# Reading a Protein Interface: A Three-Helix Patch on a Ribonuclease-Like Target

The surface covered here is a mixed one. Greasy helices near the start of the target chain form one side, and a groove lined with aromatic and charged residues forms the other. Between them lie loops and strands carrying several positive charges. The target is putative Ribonuclease 1 from Monocercomonoides exilis, possibly a single domain of it, and the binder is a 75-residue helical minibinder. Structures and binding effects alike are computed in this document; none has been measured.

Target sequence: MFIFLLLSIVKCSEFTELMSNRQTCPKQKGSVGDYKMNVLANFWIGTACLRDKPGSGVGPVRGTNAVTIHGLWPGNNASSWPECCNNSYPFKPAEISGIADLSKNWVSTQGPDNSFYTHEWEKHGTCAMDLFHTERDYFSSVVNLNKRLNIAGIFRAAGIIAGNRTYSKNDVKTALRRGLGHDVLLECAKVNGISMLNAIYTCIDHSPSLNVQECTSDYKSRYEPKCPSSFILPAIPDSCYK

Starting binder sequence: MSWWFQEFLKEPNLGKKLMNMSDEDFYAFLKYLKKNPDDAEDFIDYMKIFLSDEQIKQFIKKVKEVLAKMEKKEQ

Here is the predicted structure of the unmutated complex.
């Protein structure tokens, strides 16, 4: 693939800004409560920091969970999910004020947290209003879910430590299956040629209890397409703290 | 990898979405990939996994067409 040979000097920030500032929900796709399960999507925040290199005022605070939330995504299978189920309910930052541990569990490494929350609420959270009747219910419930699953704690108990040590994918999956009762899906990324854990996807049932369940094979194919047999779990670099 | 790019790569019809982008958006996407080589590597890997050979051929054709159009406009 020789895409790079044909490019001229251009303002690369235009695409990032365009995608970040695009109207999240140009139209509704599906209805509230019309989904079969959820995906809890997590970042390994150290890797997100190294890829995104956030500027001043963006990124984690001291004490941030090593495993942060991307979102809780209503879905049917890896090719079908509702989106934007209530365009009358835009994200309102004041409504999530004072949620305990929000800033330590749900963090953007690219752009402001409120832009990230706007996207996650309007696109995904509004479709789960059968379970989470307000945006505050959604954000607080997903923070509590992340804390209950405690993937960072599962890693610590298994001797999987943030840093430069290489870990086997199979060992990481074994630790997570032991702690969660079901397999999870791992997404890996490279930073300067070094393979790193980037994301963890956990399949969650469609119930108020938000129980972990086994992912179907279509999710496995789509969400874990290229994770190598070993990788590191980097620590949050000092430059990433806001 | 930023949250928006991670979701973009997971679009069920990524190939069709790429082909349906306006020339301006597509050019902006190519510029992003040039500036972000780690993201470009991920994008190429996702194309190889999820797009058919025919979709990849169509993507390469669009790259050439859009670059020719937009580089002339910038000169």
């Amino acid at each position: 693939m020789f895409i790079f040979l044909l490019l001229s000097i251009v303002k690369c920030s235009e695409f990032t800004e365009l995608m970040s500032n695009r109207q999240t929900c140009p139209k509704q796709k599906g209805s509230v409560g019309d989904y079969k399960m959820n995906v809890l999507a997590n970042f390994w925040i150290g890797t997100a920091c190294l890829r995104d290199k956030p500027g001043s005022g963006v990124g984690p605070v001291r004490g941030t969970n090593a495993v942060t939330i991307h979102g809780l995504w209503p879905g049917n299978n890896a090719s079908s999910w509702p989106e934007c189920c209530n365009n009358s309910y835009p994200f309102k930052p004041a409504e999530i004020s004072g949620i305990a541990d929000l800033s330590k569990n749900w963090v953007s490494t690219q752009g402001p947290d409120n832009s990230f929350y706007t996207h996650e609420w309007e696109k995904h959270g509004t479709c789960a209003m059968d379970l989470f009747h307000t945006e505050r219910d959604y954000f607080s419930s997903v923070v509590n879910l992340n804390k209950r699953l405690n993937i960072a704690g599962i890693f610590r108990a298994a001797g999987i430590i943030a840093g430069n040590r290489t870990y086997s994918k199979n060992d990481v999956k074994t630790a997570l299956r032991r702690g969660l009762g079901h397999d999870v899906l791992l997404e890996c990324a490279k930073v300067n040629g070094i393979s790193m854990l980037n994301a963890i996807y956990t399949c969650i049932d469609h119930s108020p209890s938000l129980n972990v369940q086994e992912c179907t094979s279509d999710y496995k194919s789509r969400y874990e397409p290229k994770c190598p047999s070993s990788f590191i779990l980097p620590a949050i670099p000092d430059s990433c703290y806001k | 990898m930023s949250w928006w790019f991670q979701e973009f790569l997971k679009e069920p019809n990524l190939g069709k979405k790429l082909m349906n982008m306006s020339d301006e958006d597509f050019y902006a996407f190519l510029k992003y990939l040039k500036k972000n080589p780690d993201d470009a590597e991920d994008f190429i890997d996702y194309m190889k996994i999820f797009l058919s050979d025919e979709q990849i051929k169509q993507f390469i054709k669009k790259v050439k067409e859009v670059l020719a159009k937009m580089e002339k406009k910038e000169q």

In the starting model, the binder's helix 1 enters the groove around target residues His70, His119 and Glu187. Helix 3 faces the greasy target helices, near Leu7 and Phe15. Helix 4 runs past Arg51, Pro225 and Lys226, and helix 5 touches Ile3 and Leu6. Each round mutates the running best, which at first is the starting design.

## Round 1: p.Glu7His/p.Ala28Phe/p.Asp38Glu

Problem: Glu7 is on binder helix 1, Ala28 on helix 3 and Asp38 on helix 4. Predict the consequence of p.Glu7His/p.Ala28Phe/p.Asp38Glu for target engagement.

Solution: Probably much weaker engagement, so the starting design remains the running best. Its Glu7 hydrogen-bonds to target His70, His119 and His124 and forms a salt bridge with Lys123. Ala28 touches Phe15, and Asp38 lies against Arg51. The triple mutant has no reliably predicted placement. Losing the negative charge at 7 may contribute, but the three mutations are not separated.

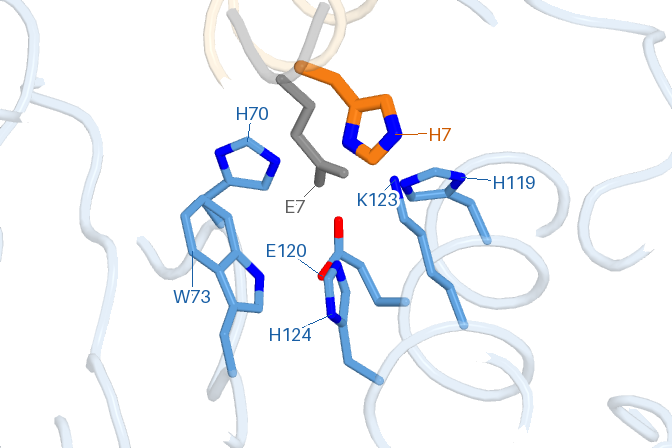
Close-up of p.Glu7His laid onto the earlier design's pose, with the old side chain gray, the new one orange and target residues His70, Trp73, His119, Glu120, Lys123 and His124 blue. Only one of the repeated predictions is pictured each time, with dashes for its possible hydrogen bonds; the text follows the consensus of the predictions, so the two can differ.

## Round 2: p.Tyr46Val/p.Glu74Gln

Problem: Tyr46 is on helix 4 and Glu74 near the end of helix 5. Where does the p.Tyr46Val/p.Glu74Gln variant land relative to the running best?

Solution: Above it, by prediction, and both mutations are carried forward. Tyr46 rests on target Pro225 and Lys226; Val46 keeps only Lys226. Residue 74 has no steady target contact before or after. Nearby, Asp45 loses its salt bridge with Lys226, while Asp38 gains contact with Val191 and Glu41 with Lys190. These mixed changes don't clearly explain the gain.

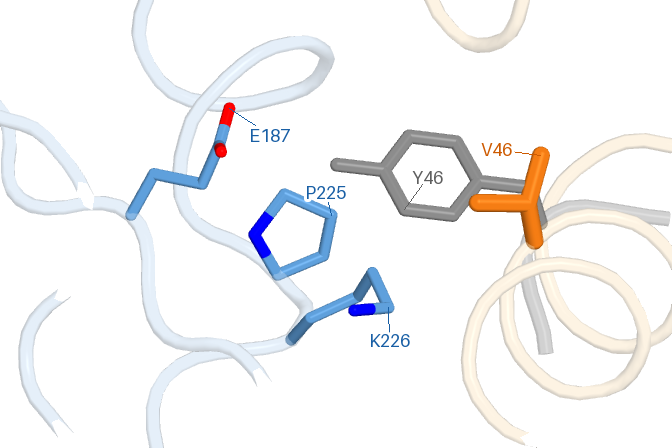
Close-up of p.Tyr46Val with target residues Glu187, Pro225 and Lys226.

## Round 3: p.Ile49Thr/p.Phe50Ile

Problem: Both residues sit side by side on helix 4. Would the p.Ile49Thr/p.Phe50Ile variant be preferred over the running best for engaging the target?

Solution: No; the running best is predicted to bind far better, and it stays. Its Ile49 lies against target Pro225 and Lys226, and its Phe50 against Arg222 and Pro225. Thr49 holds no steady contact, and Ile50 reaches only Arg222. The likely cause is lost nonpolar surface over Pro225, though the pair can't be split.

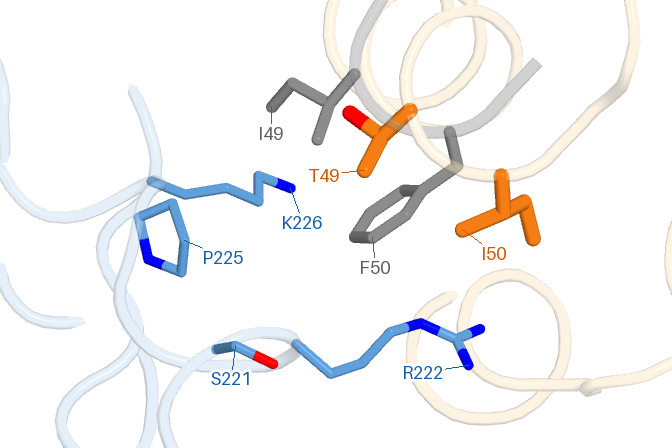
Close-up of p.Ile49Thr/p.Phe50Ile with target residues Ser221, Arg222, Pro225 and Lys226.

## Round 4: p.Lys10Leu/p.Asp38Tyr/p.Asp45Glu

Problem: Lys10 is on helix 1; Asp38 and Asp45 are on helix 4. What's the verdict on p.Lys10Leu/p.Asp38Tyr/p.Asp45Glu?

Solution: Favourable: binding is predicted to improve, and all three mutations join the running best. Lys10 gives up a salt bridge with target Glu187 and a hydrogen bond to Tyr201. Leu10 instead nestles among Trp73, Tyr201 and Tyr223. Tyr38 keeps touching Arg51 and Val191 and hydrogen-bonds to Asn192, while Glu45 stays beside Lys226. A nonpolar side chain plausibly suits the aromatic surroundings of position 10, but the credit is shared.

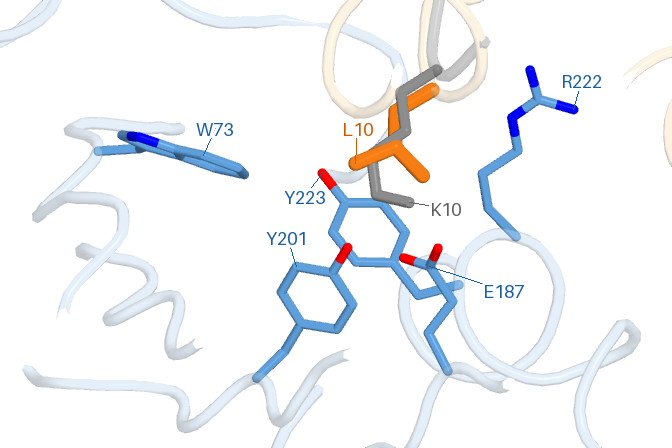
Close-up of p.Lys10Leu with target residues Trp73, Glu187, Tyr201, Arg222 and Tyr223.

## Round 5: p.Leu9Pro/p.Asp25Met

Problem: Leu9 is on helix 1 and Asp25 on helix 3. Predict the consequence of p.Leu9Pro/p.Asp25Met for target engagement.

Solution: Probably much weaker engagement; the running best is unchanged. There, Leu9's backbone hydrogen-bonds to target Arg222, and Asp25 forms a salt bridge with Arg22. With both mutated, the predicted position of the binder becomes unreliable. Proline tends to disrupt helices, which may be the larger problem, but methionine also removes a charge.

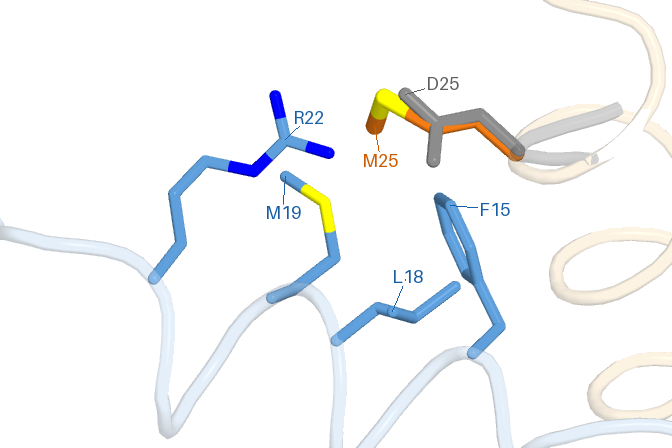
Close-up of p.Asp25Met laid onto the earlier design's pose, with target residues Phe15, Leu18, Met19 and Arg22.

## Round 6: p.Phe29Met/p.Leu33Arg

Problem: Both residues lie on helix 3, facing the greasy side of the target. Where does the p.Phe29Met/p.Leu33Arg variant land relative to the running best?

Solution: Far below it, by prediction, so neither mutation is kept. Phe29 sits against target Phe15, and Leu33 only grazes Leu7. The double mutant can't be docked with any confidence. Putting a charged arginine near nonpolar Leu7 is a plausible liability, but the loss of Phe29 may matter just as much.

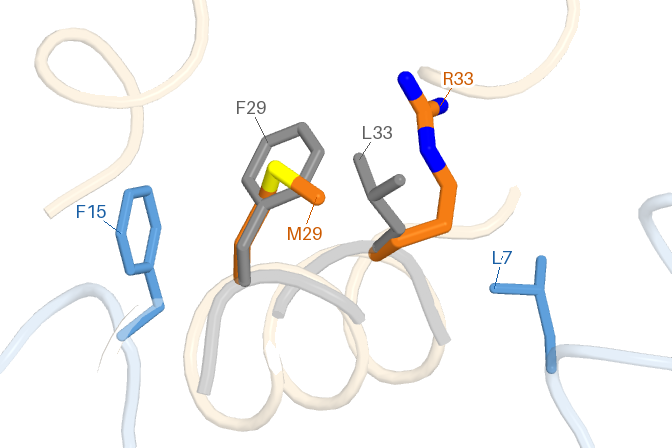
Close-up of p.Phe29Met/p.Leu33Arg laid onto the earlier design's pose, with target residues Leu7 and Phe15.

## Round 7: p.Glu7Leu/p.Leu9Met

Problem: This round returns to helix 1 with two nonpolar replacements. Would the p.Glu7Leu/p.Leu9Met variant be preferred over the running best for engaging the target?

Solution: No, the running best is predicted to bind far better and is retained. Glu7 still serves the three target histidines and Lys123, while Leu9 offers a backbone hydrogen bond to Arg222. The variant yields no trustworthy interface. Leucine can't replace glutamate's charge or hydrogen bonds, a likely reason, although p.Leu9Met is not tested alone.

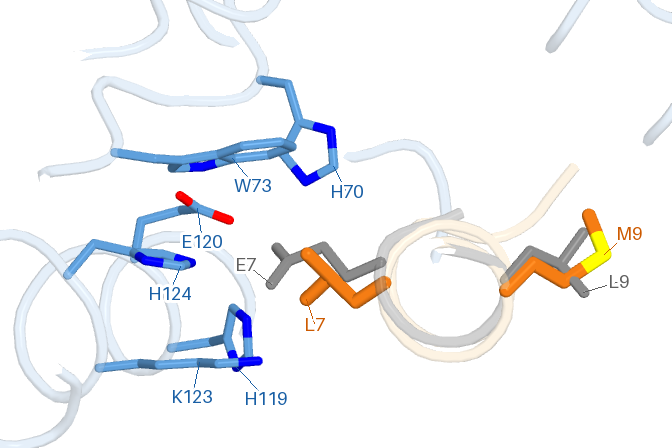
Close-up of p.Glu7Leu/p.Leu9Met laid onto the earlier design's pose, with target residues His70, Trp73, His119, Glu120, Lys123 and His124.

## Round 8: p.Gln6Lys

Problem: Gln6, on helix 1, is neutral and polar; lysine is longer and positively charged. What's the verdict on p.Gln6Lys?

Solution: Unfavourable, with much weaker binding predicted; Gln6 stays. It touches target His70 and hydrogen-bonds to Glu187 and Tyr201. With lysine, no dependable placement emerges. A positive charge might be expected to suit Glu187, so the old contacts don't explain the size of the loss.

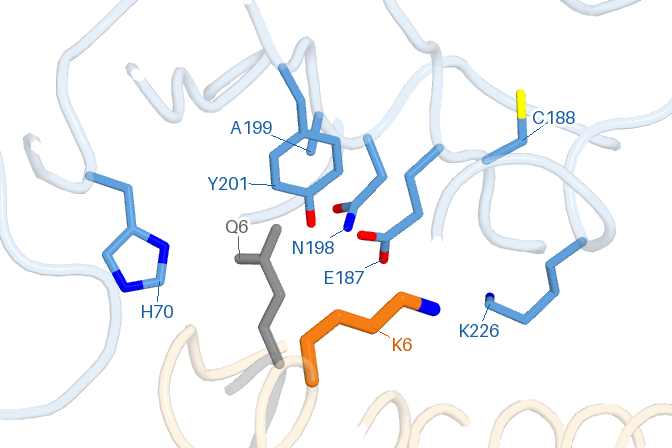
Close-up of p.Gln6Lys laid onto the earlier design's pose, with target residues His70, Glu187, Cys188, Asn198, Ala199, Tyr201 and Lys226.

## Round 9: p.Gln6Asp/p.Lys31Gln/p.Lys73Glu

Problem: Position 6 now receives a short acid, joined by mutations on helices 3 and 5. Predict the consequence of p.Gln6Asp/p.Lys31Gln/p.Lys73Glu for target engagement.

Solution: Probably much weaker engagement, leaving the running best in place. Gln6 has the contacts just described, Lys31 lies over target Lys11 and Cys12, and Lys73 has no steady contact. The triple mutant loses a credible binding pose. Aspartate's negative charge near Glu187 is a possible cause, but the round doesn't isolate it.

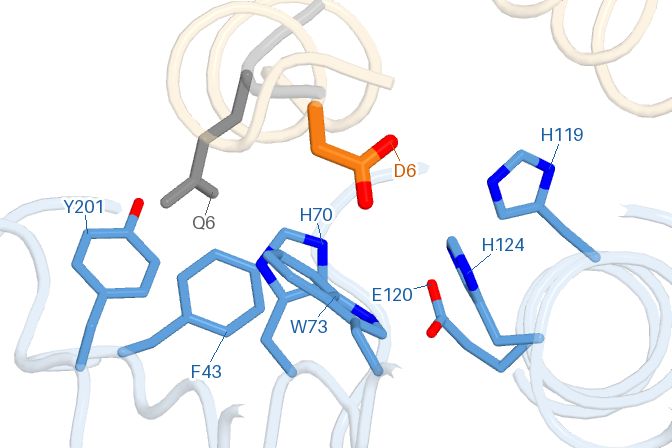
Close-up of p.Gln6Asp with target residues Phe43, His70, Trp73, His119, Glu120, His124 and Tyr201.

## Round 10: p.Glu45Trp

Problem: Glu45 is on helix 4, and tryptophan is bulkier and uncharged. Where does the p.Glu45Trp variant land relative to the running best?

Solution: Far below it, by prediction, so Glu45 is kept. Both side chains touch target Lys226. With Trp45, however, Val46 loses its own contact with Lys226, and Leu67 on helix 5 loses Leu6. The likely reason is that tryptophan gives up the negative charge beside a positive lysine.

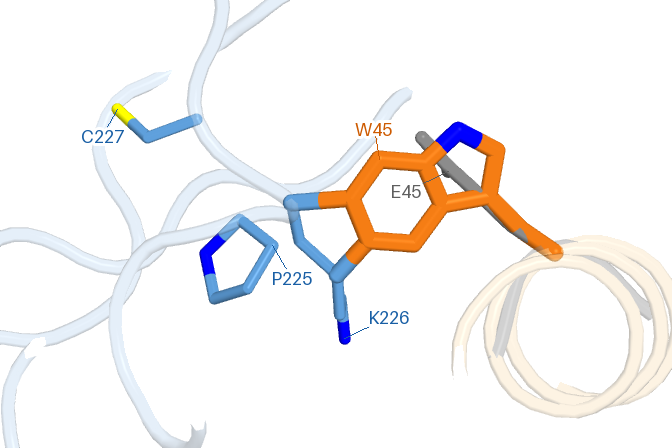
Close-up of p.Glu45Trp with target residues Pro225, Lys226 and Cys227.

## Round 11: p.Leu10Met/p.Tyr27Ile

Problem: Leu10 is on helix 1 and Tyr27 on helix 3. Would the p.Leu10Met/p.Tyr27Ile variant be preferred over the running best for engaging the target?

Solution: No, the running best is predicted to bind better and remains. Met10 keeps Leu10's contacts with target Trp73, Tyr201 and Tyr223, and even adds a backbone hydrogen bond to Arg222. Ile27 merely brushes Val10, where Tyr27 sits firmly. That smaller reach may be the cost, but the mutations come together.

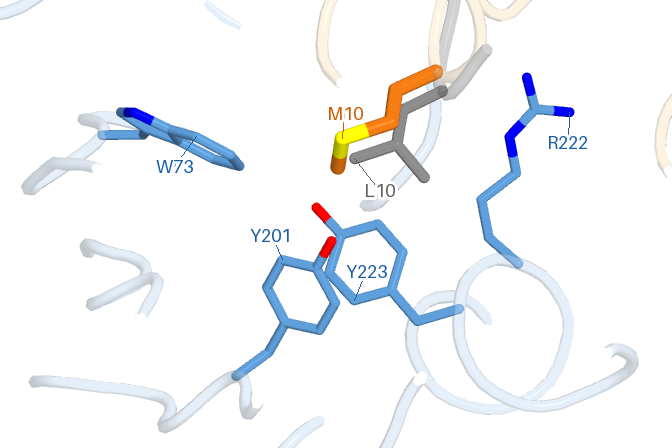
Close-up of p.Leu10Met with target residues Trp73, Tyr201, Arg222 and Tyr223.

## Round 12: p.Pro12Leu/p.Phe50Ile

Problem: Pro12 is in the loop after helix 1; Phe50 is on helix 4. What's the verdict on p.Pro12Leu/p.Phe50Ile?

Solution: Unfavourable, with much weaker binding predicted, and the running best stands. Pro12 rests on target Ser79 and Trp81, and Phe50 on Arg222 and Pro225. The variant's location on the target is too uncertain to interpret. Isoleucine lacks phenylalanine's aromatic ring, a possible factor, but p.Pro12Leu may share the blame.

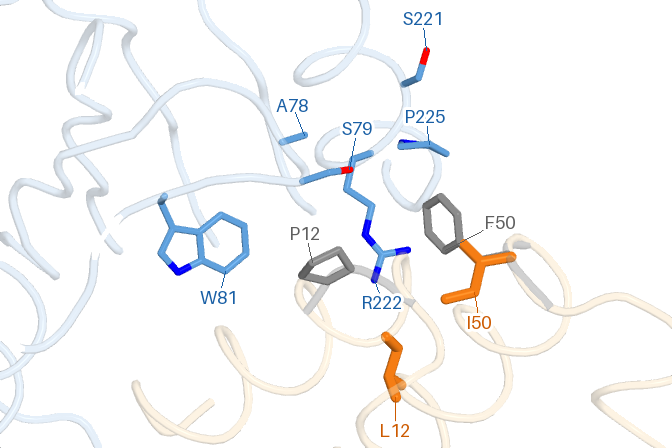
Close-up of p.Pro12Leu/p.Phe50Ile laid onto the earlier design's pose, with target residues Ala78, Ser79, Trp81, Ser221, Arg222 and Pro225.

## Round 13: p.Leu30Val/p.Tyr32Ile/p.Lys34Tyr

Problem: All three residues are on helix 3. Predict the consequence of p.Leu30Val/p.Tyr32Ile/p.Lys34Tyr for target engagement.

Solution: Probably weaker engagement, so none is adopted. The whole binder shifts. Val30 trades a light touch on target Leu7 for one on Val10, Ile32 swaps Phe15 and Thr16 for Leu18, and Tyr34 keeps Leu7 but exchanges Ser8 for Cys12. Losing tyrosine's aromatic surface beside Phe15 may contribute, though no single mutation can be blamed.

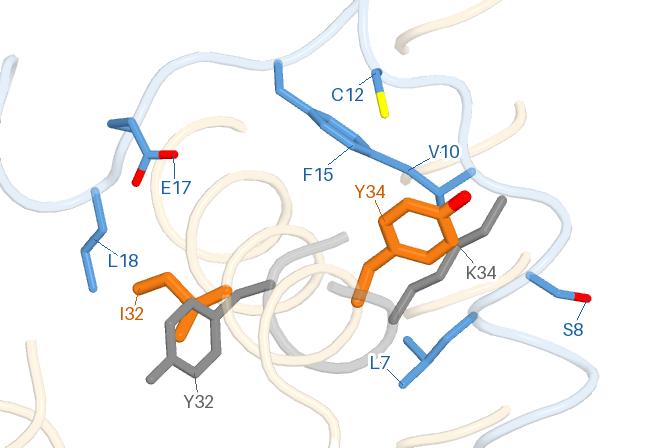
Close-up of p.Tyr32Ile/p.Lys34Tyr with target residues Leu7, Ser8, Val10, Cys12, Phe15, Glu17 and Leu18.

## Round 14: p.Gln6Tyr

Problem: Position 6 on helix 1 now receives a large aromatic side chain. Where does the p.Gln6Tyr variant land relative to the running best?

Solution: Far below it, by prediction; Gln6 survives again. The running best uses it to touch target His70 and hydrogen-bond to Glu187 and Tyr201. Tyrosine leaves the binder without a convincing docked position. Its bulk may be hard to accommodate here.

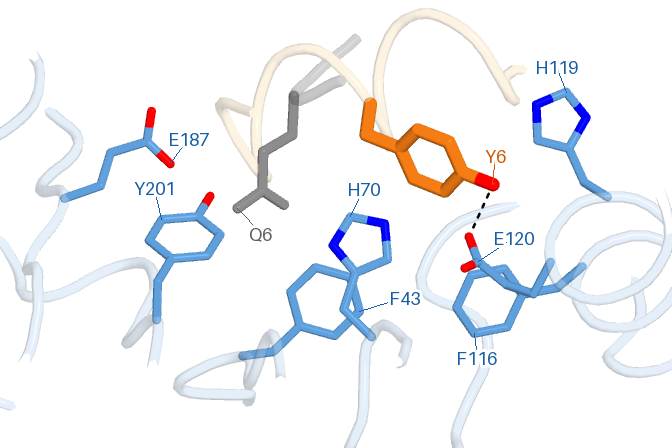
Close-up of p.Gln6Tyr with target residues Phe43, His70, Phe116, His119, Glu120, Glu187 and Tyr201.

## Round 15: p.Phe29His

Problem: Phe29 on helix 3 is replaced by a smaller, more polar ring, with nothing else altered. Would the p.Phe29His variant be preferred over the running best for engaging the target?

Solution: No, the running best is predicted to bind far better, and Phe29 remains. It lies against target Phe15, a contact that can't be assigned confidently once histidine is present. Histidine's greater polarity is a likely mismatch for this nonpolar neighbour.

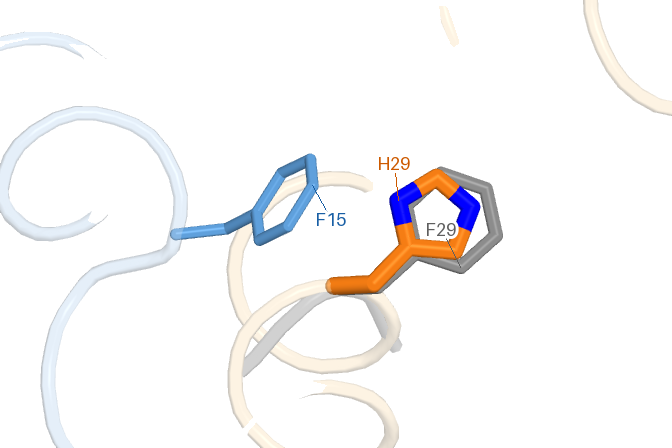
Close-up of p.Phe29His laid onto the earlier design's pose, with target residue Phe15.

## Round 16: p.Pro12Val/p.Tyr32Met

Problem: This round pairs the loop after helix 1 with helix 3. What's the verdict on p.Pro12Val/p.Tyr32Met?

Solution: Unfavourable, with much weaker binding predicted; both original residues stay. Pro12 covers target Ser79 and Trp81, and Tyr32 meets Phe15 and Thr16. The double mutant gives no settled interface. Valine lacks proline's rigidity, which may matter in a loop, but the loss of Tyr32 is an equally open explanation.

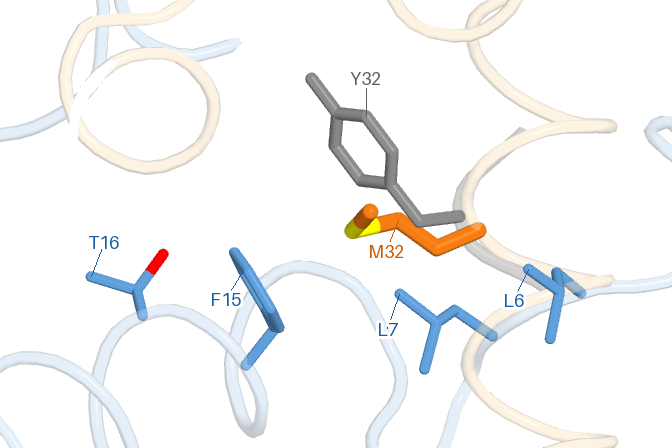
Close-up of p.Tyr32Met with target residues Leu6, Leu7, Phe15 and Thr16.

## Round 17: p.Asp39Tyr

Problem: Asp39, on helix 4, has a salt bridge with target Arg51. Predict the consequence of p.Asp39Tyr for target engagement.

Solution: Probably stronger engagement, and Tyr39 enters the running best. The salt bridge goes, but Tyr39 lies across target Arg51 and Asp52 and hydrogen-bonds to Asp52. Ser2 also gains a hydrogen bond to Asp52. The larger, still polar side chain probably pays for the lost charge by engaging both residues.

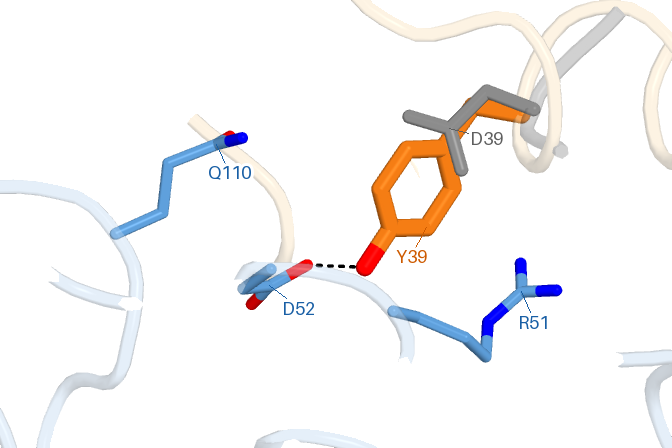
Close-up of p.Asp39Tyr with target residues Arg51, Asp52 and Gln110.

## Round 18: p.Met1Gln/p.Trp3Ser/p.Glu11Gln

Problem: Met1 begins the chain, Trp3 is on helix 1 and Glu11 is in the following loop. Where does the p.Met1Gln/p.Trp3Ser/p.Glu11Gln variant land relative to the running best?

Solution: Far below it, by prediction, so the running best is unchanged. Its Trp3 lies among target His70, Ser115, Phe116 and His119 and hydrogen-bonds to Ser108. Met1 and Glu11 make backbone hydrogen bonds to Gln110 and Arg222. The variant has no firm predicted pose. Serine is far too small to replace tryptophan's aromatic surface, a likely but unisolated cause.

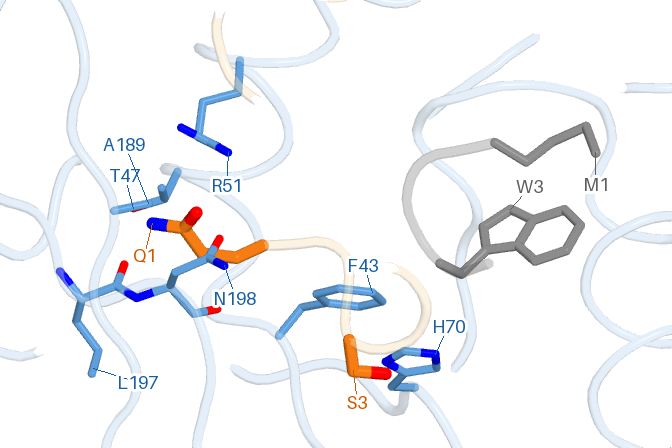
Close-up of p.Met1Gln/p.Trp3Ser laid onto the earlier design's pose, with target residues Phe43, Thr47, Arg51, His70, Ala189, Leu197 and Asn198.

## The final design

The overall best is the design from round 17. It carries p.Lys10Leu, p.Asp38Tyr, p.Asp39Tyr, p.Asp45Glu, p.Tyr46Val and p.Glu74Gln, and is predicted to bind far better than the starting design.

Final binder sequence: MSWWFQEFLLEPNLGKKLMNMSDEDFYAFLKYLKKNPYYAEDFIEVMKIFLSDEQIKQFIKKVKEVLAKMEKKQQ

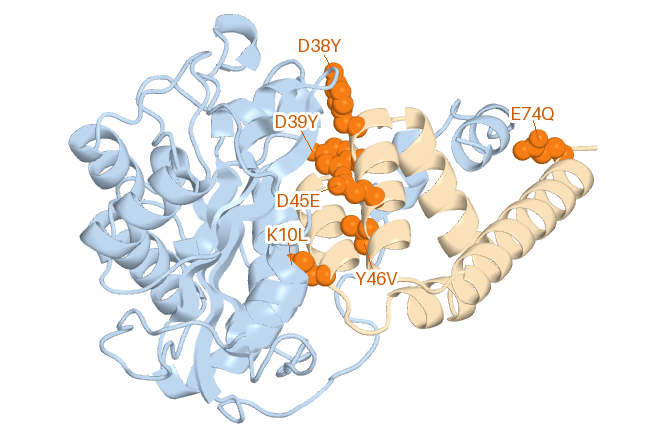
The whole final complex, with the target pale blue, the binder pale orange and the side chains that differ from the start shown as orange spheres.

## What this target wants from a binder

In the groove, the predictions favor a precise helix 1. Binder position 6 is the clearest case: glutamine is preferred to lysine or tyrosine, each tested alone, and aspartate also fails in company. Keep Glu7 facing the target's histidines and Lys123; histidine and leucine both accompany large losses, though never alone. Trp3 likely supplies needed aromatic surface. Position 10 appears to accept a nonpolar side chain among Trp73, Tyr201 and Tyr223.

Against the greasy target helices, keep Phe29 on helix 3: histidine alone is predicted to be costly. Tyr32 also looks worth keeping, with less certainty. Avoid adding charge near Leu7, as a caution rather than a proven rule.

Along helix 4, Tyr39 is the best-supported gain, spanning Arg51 and Asp52. Tyr38 arrives in a favorable group. An acid at 45 suits Lys226, whereas tryptophan there is predicted to be harmful. Ile49 and Phe50 probably provide the nonpolar cover Pro225 needs.

Finally, leave Pro12 and Leu9 alone unless a mutation can be tested singly. Their replacements all fall in losing combinations, so the predictions advise caution without settling the cause.